Designing a minibinder for human C11orf68

The target is human UPF0696 protein C11orf68: EDGFTAEHLAAEAMAADMDPWLVFDARTTPATELDAWLAKYPPSQVTRYGDPGSPNSEPVGWIAVYGQGYSPNSGDVQGLQAAWEALQTSGRPITPGTLRQLAITHHVLSGKWLMHLAPGFKLDHAWAGIARAVVEGQLQVAKVSPRAKEGGRQVICVYTDDFTDRLGVLEADSAIRAAGIKCLLTYKPDVYTYLGIYRANRWHLCPTLYESRFQLGGSARGSRVLDRANNVELT

The starting binder, 92 residues long: SVTIRVEVRRGDRRYRFMFTVDSPEELRRVIERFLEFLRMFGVDEVTVEVEADSPEEAREIAEILRELFKELGFKDVTIRVEGDKVEVTGTL

Backbone model:
């Protein structure tokens, strides 16, 4: 309901981050083992809390694949959060440019393409395609939520290193499309996540920077990408 | 408007959240649902810090937080009110 906005989403995100993850790490695991791992842990069957009959007996917060080139660097998240706190008490205006500058200053530049799919074959197939793209080096890092007890859609997050690098973000969109993904994608910079800024926020900020829609055309891109801040088609 | 800071500990990991609300009623709604979720998840310790608009509002908020921590079963609850600031800590 309407009372489930930012605070509920923040709590769910925190809980998933704190619980164990199921990780295929291409930096330490041969690529030849990926298909067996995907068959063992399909996201439509891995349950959030380890339900009977699922492949996991313990809670799982996320299922993730790290590529060969993955180098974890969240930037200065503590400094970002402190600066954000100071900004809110300063009386200065809070705008999308403010968030962008905070992200640049504190080197919190990662972001992610998001897709939401119902449990089942389409989700598992999409995840397998993304996971292969990560292991093959076309993408760097991805994760997918496990199945919730009440069902509902699950999310695949495909990360990029720098939301201010439009070309890099668009290249990731193209790699996702090349993996056969046809659903709607939305792009959110991680700075909004670290600061707890969701769609229904008091500053009226739009955490979704880009929107990508599949488009048949035979091009390497295969999509139309809209810049949500400027309501401008990039392709 | 009122800034709420929440620090959550589970084992060796800590997370920090910030929310902004316009009234003590909105604060109660937001924090009640957040604490309910944290309790169900099974965190070890929660600290809520609030900077109110006045000392009178701070006292009102302190009572709201005291009631919520008690109703949700937090233990070892400590409450500190200094001017416009409230800090409540509890464990599960």
């Amino acid at each position: 309901e309407d009372g489930f906005t930012a605070e509920h989403l923040a709590a769910e995100a925190m809980a998933a981050d704190m619980d164990p993850w199921l990780v295929f790490d291409a930096r330490t695991t041969p690529a030849t083992e990926l298909d067996a791992w995907l068959a063992k842990y399909p996201p439509s069957q891995v349950t959030r809390y380890g339900d009977p009959g699922s492949p996991n007996s313990e809670p799982v917060g996320w299922i993730a694949v790290y590529g060969q080139g993955y180098s974890p660097n969240s930037g200065d998240v503590q400094g970002l959060q402190a600066a954000w706190e100071a900004l809110q008490t300063s009386g200065r205006p809070i705008t999308p440019g403010t968030l962008r500058q905070l992200a640049i200053t504190h080197h919190v530049l990662s972001g992610k393409w998001l897709m939401h799919l119902a449990p089942g074959f389409k989700l598992d197939h999409a995840w397998a395609g993304i996971a292969r793209a990560v292991v093959e080096g076309q993408l760097q890092v991805a994760k997918v939520s496990p199945r919730a007890k009440e069902g509902g859609r699950q999310v695949i997050c495909v990360y990029t290193d720098d939301f201010t690098d439009r070309l890099g973000v668009l290249e990731a969109d193209s790699a996702i499309r090349a993996a056969g993904i046809k659903c709607l994608l939305t792009y959110k910079p991680d700075v909004y996540t670290y600061l707890g800024i969701y769609r229904a926020n008091r500053w009226h900020l739009c955490p979704t920077l880009y929107e990508s829609r599949f488009q048949l055309g035979g091009s390497a891109r295969g999509s139309r990408v809209l810049d949500r801040a400027n309501n401008v088609e990039l392709t | 408007s009122v800034t709420i800071r929440v620090e959550v500990r589970r084992g060796d990991r800590r997370y920090r959240f910030m929310f902004t609300v316009d009234s003590p009623e909105e604060l109660r709604r937001v924090i009640e649902r957040f604490l309910e979720f944290l309790r169900m998840f099974g965190v070890d310790e929660v600290t809520v810090e609030v900077e109110a608009d006045s000392p009178e509002e701070a006292r009102e908020i302190a009572e709201i937080l005291r009631e919520l921590f008690k109703e949700l079963g937090f233990k070892d609850v400590t409450i500190r009110v200094e001017g416009d600031k409230v800090e409540v800590t509890g464990t599960l």

The target site includes a helical stretch from Gly3 to Met18, where alanines and methionines lie beside Glu7, His8 and Glu12. It also takes in Gln81, Trp84, Glu85 and Gln88 on another helix, and the region from Leu195 through a loop carrying Gly196, Tyr198, Arg202 and Trp203.

All structures and outcomes here are computed predictions, and none comes from an experiment. Each step changes the reference, meaning the best design so far, and is compared with it. The first reference is the starting binder, which has no reliable placement on the target.

1. Q: What comes of M18Y + R33L, in the binder's second strand and first helix, where no contacts can yet be assigned? A: The pair ranks worse. Adding an aromatic ring and removing a charge leaves the placement uncertain, and neither change is kept.

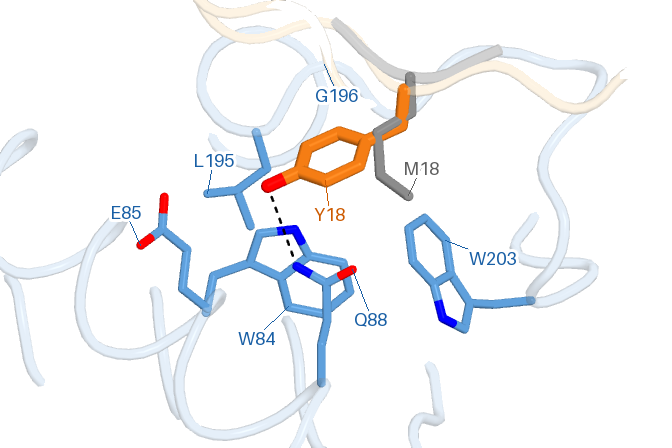
M18Y near target Trp84, Glu85 and Leu195, with the old binder overlaid on the new pose, the old side chain gray, the new orange and target residues blue. Throughout, dashed lines are the polar contacts of just the one model drawn; a bond that most other predictions lack is treated as absent in the text.

2. Q: How does F34I + F37W fare, replacing two first-helix phenylalanines with no known partners? A: The ranking is about level. One side chain shrinks and the other grows, but no dependable pose emerges, so the reference stays.

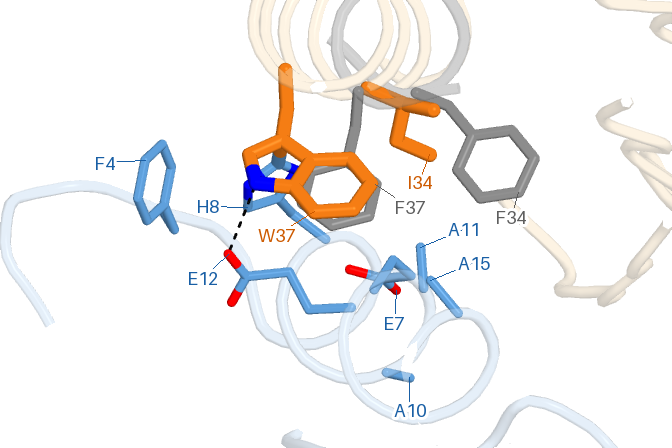
F34I + F37W, with target Glu7, Ala11, Glu12 and Ala15.

3. Q: What about R16Y + R33L + F37W, across the unplaced binder's second strand and first helix? A: This is a predicted loss. The binder trades two positive charges for more hydrophobic surface, but there are no trustworthy contacts to explain the result.

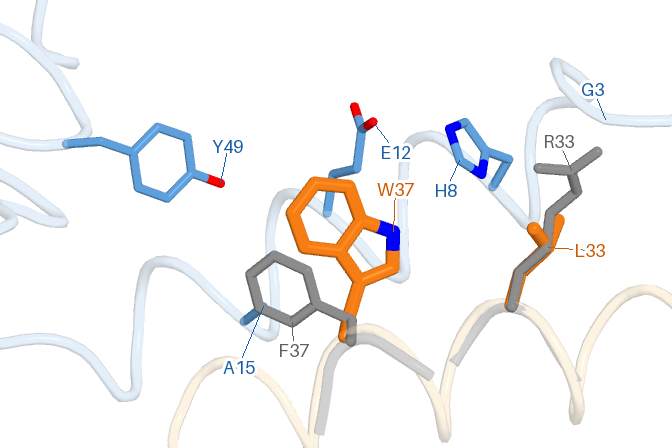
R33L + F37W near target His8, Glu12 and Tyr49, with the old binder overlaid on the new pose.

4. Q: What does M18Y do alone, at a strand position with no assigned partner? A: It is predicted to diminish binding. The pose remains unresolved, as does the cause, and the starting binder is still the reference.

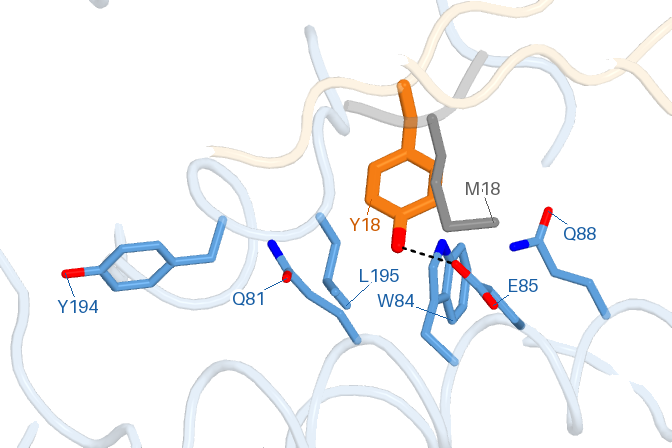
M18Y, with target Gln81, Trp84, Glu85 and Leu195.

5. Q: How does the unplaced binder respond to V8I + R33L + F41L, in its first strand and first helix? A: It ranks lower. These aliphatic side chains yield no clear interface to interpret and are not kept.

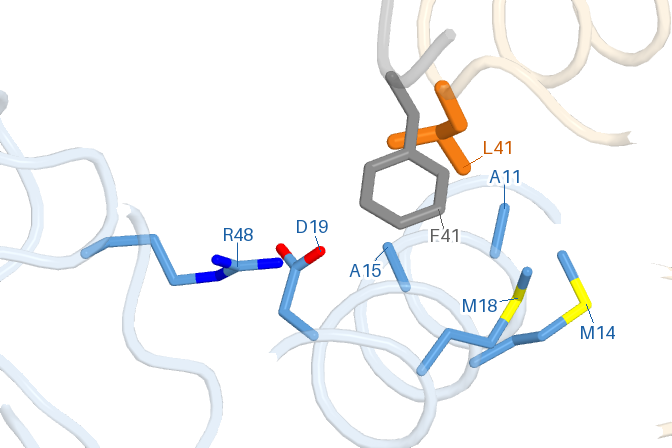
F41L, with target Ala15, Met18 and Asp19.

6. Q: What follows from F19W + V30F + R33L + F34I, one second-strand and three first-helix changes, again without known contacts? A: The design ranks far better and becomes the reference. A defined pose appears, with binder Trp19 against target Met14 and Tyr198, and binder Phe30 against target Glu7, Ala10 and Tyr198. Binder Leu33 meets target Glu7, His8 and Ala11, while binder Ile34 covers target Ala11 and Met14. Together they probably form a hydrophobic face that fits the target helix. Only the two aromatic changes are previously untried, but neither is tested alone.

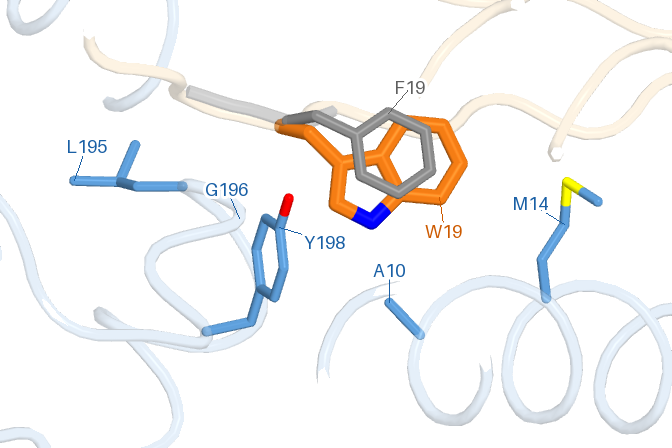
F19W near target Met14 and Tyr198, with the old binder overlaid on the new pose.

7. Q: Binder Met18 now touches target Gln81, Glu85 and Leu195, with a backbone hydrogen bond to Gly196. What does M18Y do here? A: It is predicted to boost binding and is carried forward. The tyrosine keeps those side-chain partners, reaches target Trp84 and hydrogen-bonds to Glu85, though binder Thr3 and Arg5 lose hydrogen bonds. A ring with a hydroxyl seems to suit this partly polar patch. Given step 4, the benefit apparently needs an established pose.

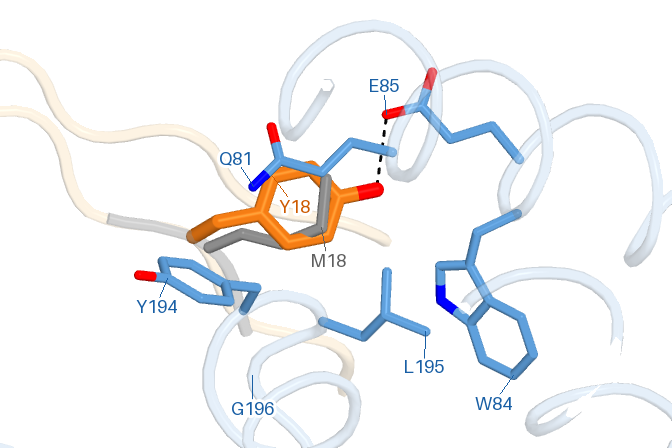
M18Y, with target Gln81, Trp84, Glu85 and Gly196.

8. Q: What happens with Y18H, replacing the ring that lies against target Gln81, Trp84, Glu85 and Leu195? A: The predicted loss is large, so tyrosine stays. Histidine still hydrogen-bonds to target Glu85 and adds a bond to the Tyr194 backbone, but no longer reaches Trp84. Binder Thr20 also loses its contact with target Trp84 and its backbone bond to Gly196. Polar bonds probably cannot replace the larger ring's fit.

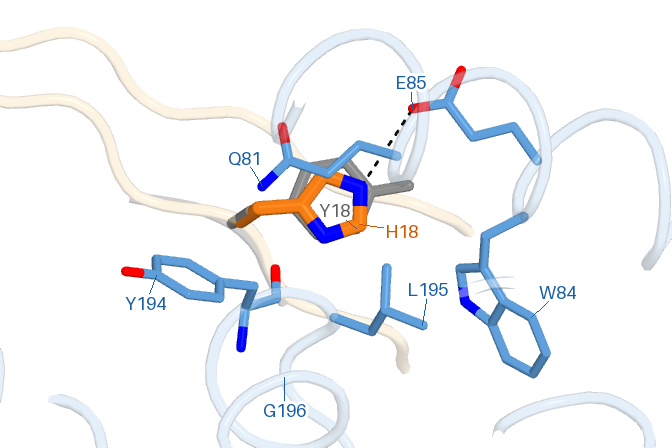
Y18H, with target Trp84, Glu85 and Tyr194.

9. Q: Binder Val8, in the first strand, rests against target Met18. How does V8I fare? A: It ranks far lower and is dropped. The pose shifts, isoleucine finds no lasting partner, and binder Phe17, Tyr18 and Trp19 lose contact with target Met18, Trp84 and Gly196, respectively. The extra bulk may fit poorly among the present neighbours.

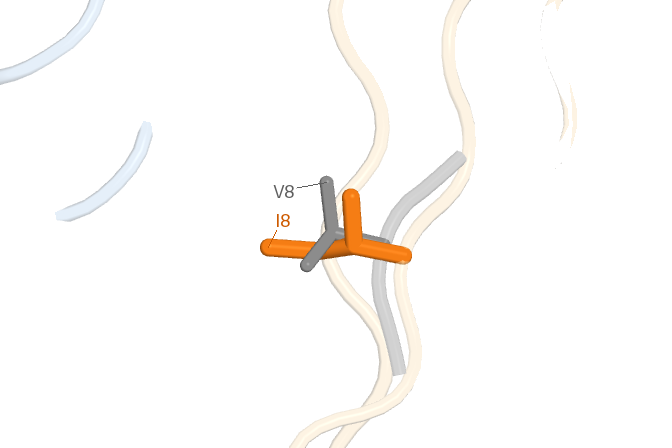
V8I, with the old binder overlaid on the new pose and no target residue close enough to draw.

10. Q: What does M40Y do at a first-helix position with no consistent target contact? A: The ranking hardly moves, and the reference stands. Tyrosine also stays clear of the target, which probably explains the indifference.

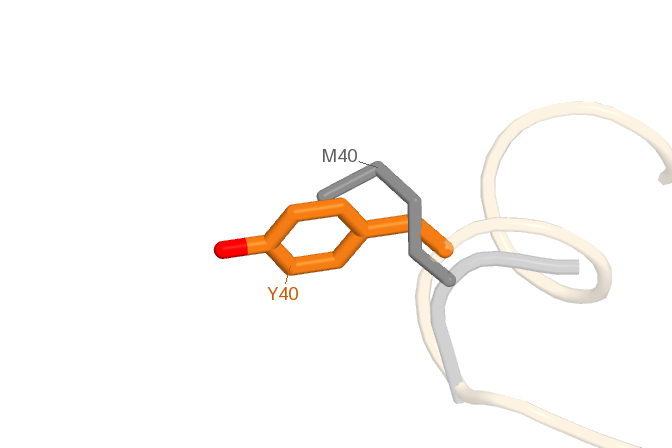
M40Y, with no target residue close enough to draw.

11. Q: Binder Phe37 lies on target Ala11 and Glu12, and binder Glu51, in the third strand, sits near the similarly charged target Glu85. What about F37W + E51K? A: A slight predicted gain makes this the reference. Tryptophan extends the contact to target Ala15 and lysine touches Glu85, while binder Val8 loosens from target Met18. Broader coverage, relief of charge repulsion or both could be responsible.

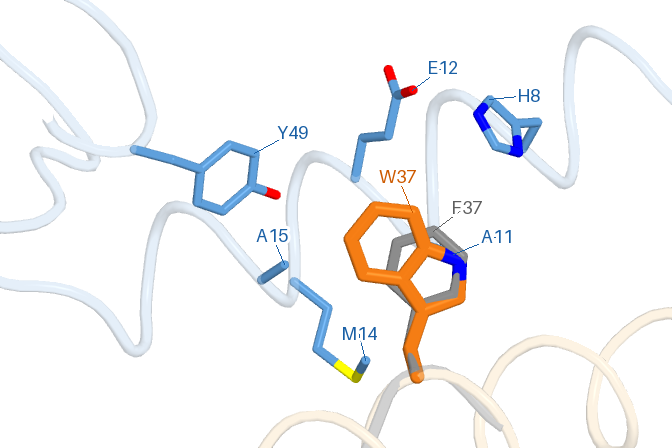
F37W, with target Ala11, Glu12 and Ala15.

12. Q: What comes of V8I + R14T + T20V + M40Y + F41L? Binder Val8 grazes target Met18, and binder Arg14 and Met40 lack regular partners. Binder Thr20, in the second strand, touches target Trp84 and Trp203 and hydrogen-bonds to Trp84, Leu195 and Gly196. Binder Phe41 covers target Ala15, Met18 and Asp19. A: The set ranks slightly higher, and all five are kept. Binder Ile8 settles against target Met18, and binder Leu41 retains target Ala15 and Met18. Valine gives up threonine's side-chain bonds but keeps target Trp203 and the backbone bond to Gly196. Binder Tyr40 skims target Tyr49, while binder Thr14 stays free. The smaller residue at 41 might make room for the isoleucine disfavored in step 9, but no change is isolated.

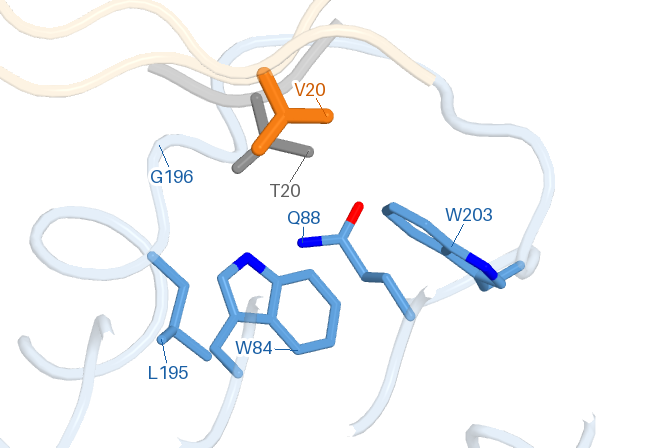
T20V, with target Trp84, Gly196 and Trp203.

13. Q: In the first strand, binder Thr3 brushes target Glu85 and Gln88, and binder Arg10 hydrogen-bonds to the target Met18 backbone. What does T3V + R10K do? A: It ranks about the same and is not adopted. Valine leans on target Glu85 as binder Tyr18 loses its packing there, and lysine does not keep arginine's bond. Small gains and losses may cancel.

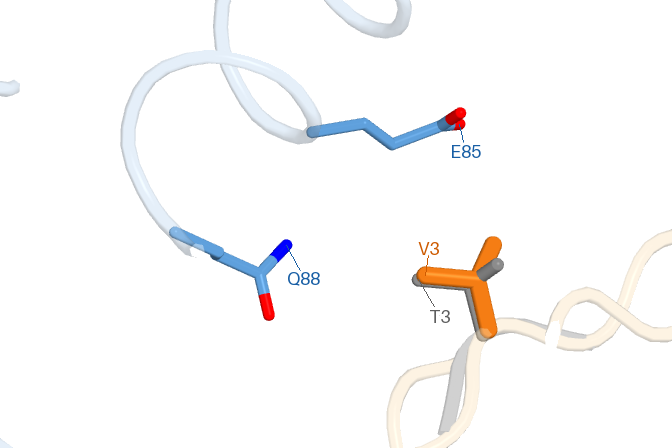
T3V, with target Glu85 and Gln88.

14. Q: And T3L + R10K, starting from those same light contacts and backbone bond? A: This pair ranks far worse and is discarded. Leucine only grazes target Trp84 and Gln88, lysine again has no partner, and binder Val21 and Glu26 lose contacts with target Tyr198. Comparison with step 13 points to leucine. The strand may prefer compact, beta-branched threonine or valine here.

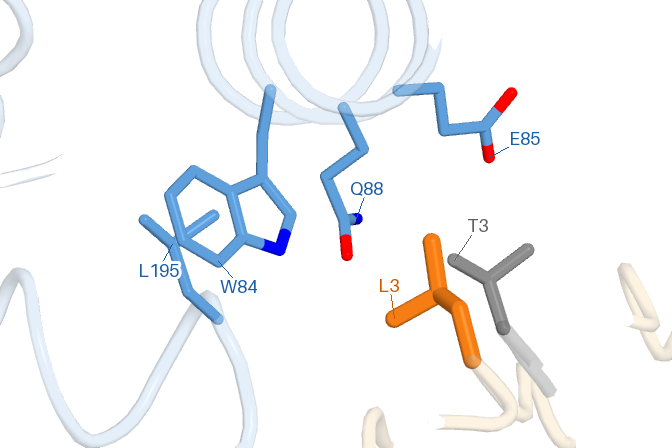
T3L, with target Trp84, Glu85 and Gln88.

15. Q: In the first helix, binder Glu26 bonds with target Tyr198 and Arg199 but lies near Glu7, while binder Arg29 pairs with target Glu7 but lies near Arg199. How does E26R + R29M fare? A: It is predicted to diminish binding, so the reference holds. The new arginine forms a salt bridge with target Glu7 and a hydrogen bond to the Gly3 backbone, and methionine meets target Phe4, Glu7 and His8. These gains may not offset the lost loop contacts and binder Tyr18's lost packing against target Trp84 and Glu85.

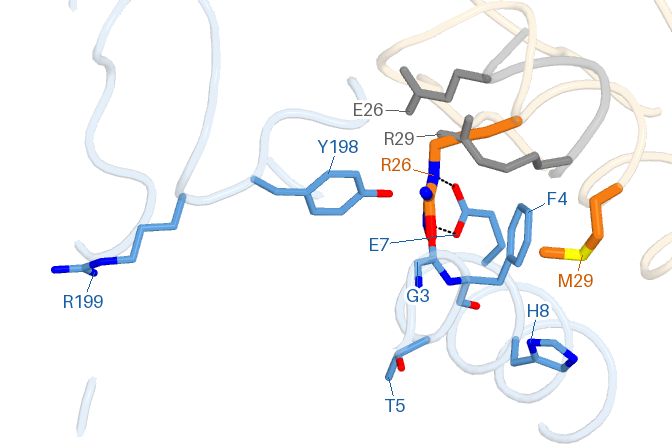
E26R + R29M, with target Gly3, Phe4, Glu7 and Arg199.

16. Q: What of R10K + D22E + E26K, where the old residues respectively bond to the target Met18 backbone, brush target Arg202 from a loop, and engage target Tyr198 and Arg199? A: The design ranks lower and is set aside. Binder Lys10 has no partner, Glu22 still only brushes target Arg202, and binder Lys26 touches just target Glu7. Binder Trp19 also loses target Tyr198. With step 15, this suggests that a positive charge at 26 is unwelcome near target Arg199, though neither step isolates it.

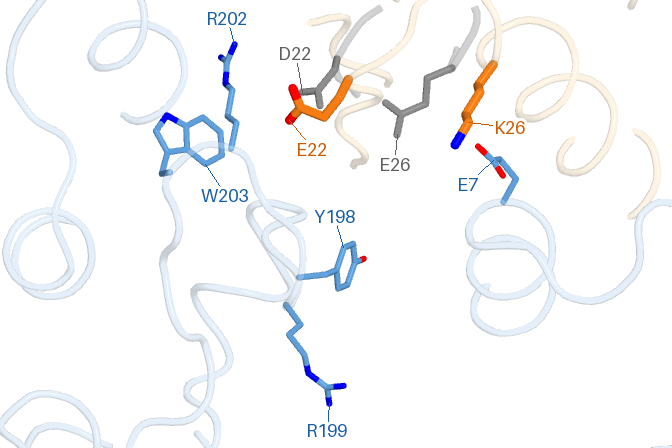
D22E + E26K, with target Glu7, Tyr198, Arg199 and Arg202.

17. Q: Binder Arg10 bonds to the target Met18 backbone, and binder Tyr40 skims target Tyr49. What does R10K + Y40R do? A: The ranking is essentially unchanged, and the reference remains. Neither new side chain holds a target contact, suggesting that the old interactions contribute little.

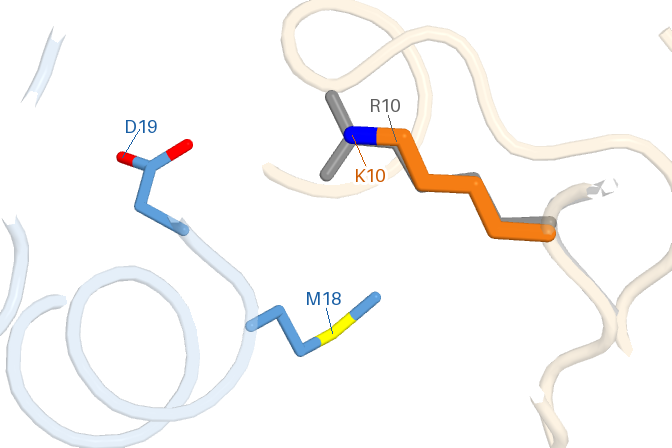
R10K, with target Met18 and Asp19.

18. Q: Binder Tyr15, in the second strand, lies against target Met18, binder Ser23 sits free in a loop, and binder Lys51 grazes target Glu85 and Thr89. What follows from Y15W + S23D + K51R? A: The result is a predicted gain, and all three are kept. Tryptophan stays on target Met18, aspartate has no partner, and arginine lightly meets target Glu85, Gln88 and Thr89. Binder Tyr18 gains contact with target Gly196, and binder Asp22 bonds to the target Arg202 backbone, although binder Glu26 loses its bond to target Tyr198. The larger ring or an adjusted loop may help, but the contributions cannot be separated.

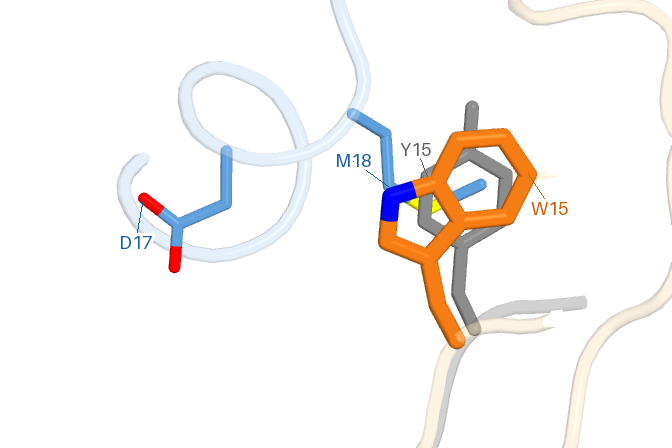
Y15W, with target Asp17 and Met18.

The best design overall comes from step 18, ranks far better than the start and has a confidently predicted interface: SVTIRVEIRRGDRTWRFYWVVDDPEELRRFIELILEWLRYLGVDEVTVEVRADSPEEAREIAEILRELFKELGFKDVTIRVEGDKVEVTGTL

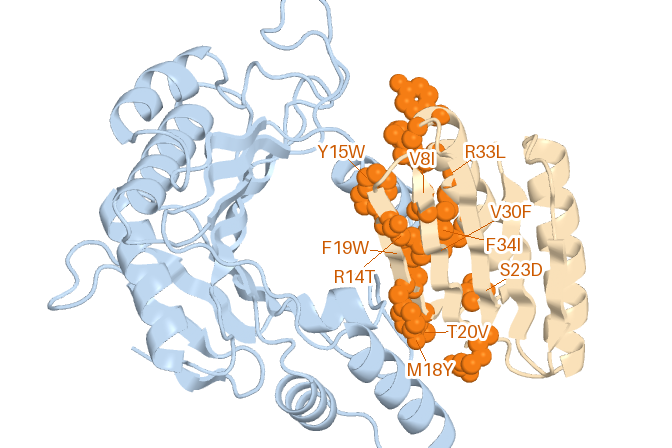
The whole final complex, with the target pale blue, the binder pale orange and side chains that differ from the start as orange spheres.

The predictions favor a broad hydrophobic face against the target helix from Glu7 to Met18. Aromatic residues at binder positions 19 and 30 link that helix to target Tyr198, and binder Trp37 covers target Ala11, Glu12 and Ala15. Binder Leu33 lies along target Glu7 and His8, while binder Ile8, Trp15, Phe17, Ile34, Leu38 and Leu41 gather around target Met14 and Met18. Most of these are supported as a group rather than individually.

The clearest single preference, once the pose is established, is tyrosine at binder position 18, with its ring against target Trp84 and a hydrogen bond to Glu85. Nearby, binder position 20 bonds through its backbone to target Gly196, as either threonine or valine, and binder Arg5 supplies a positive partner for target Glu85.

The predictions disfavor histidine at binder position 18, leucine at 3 and, less certainly, a positive charge at 26. Isoleucine at 8 is tolerated only with suitable accompanying changes, whereas positions 10 and 40 appear to matter little.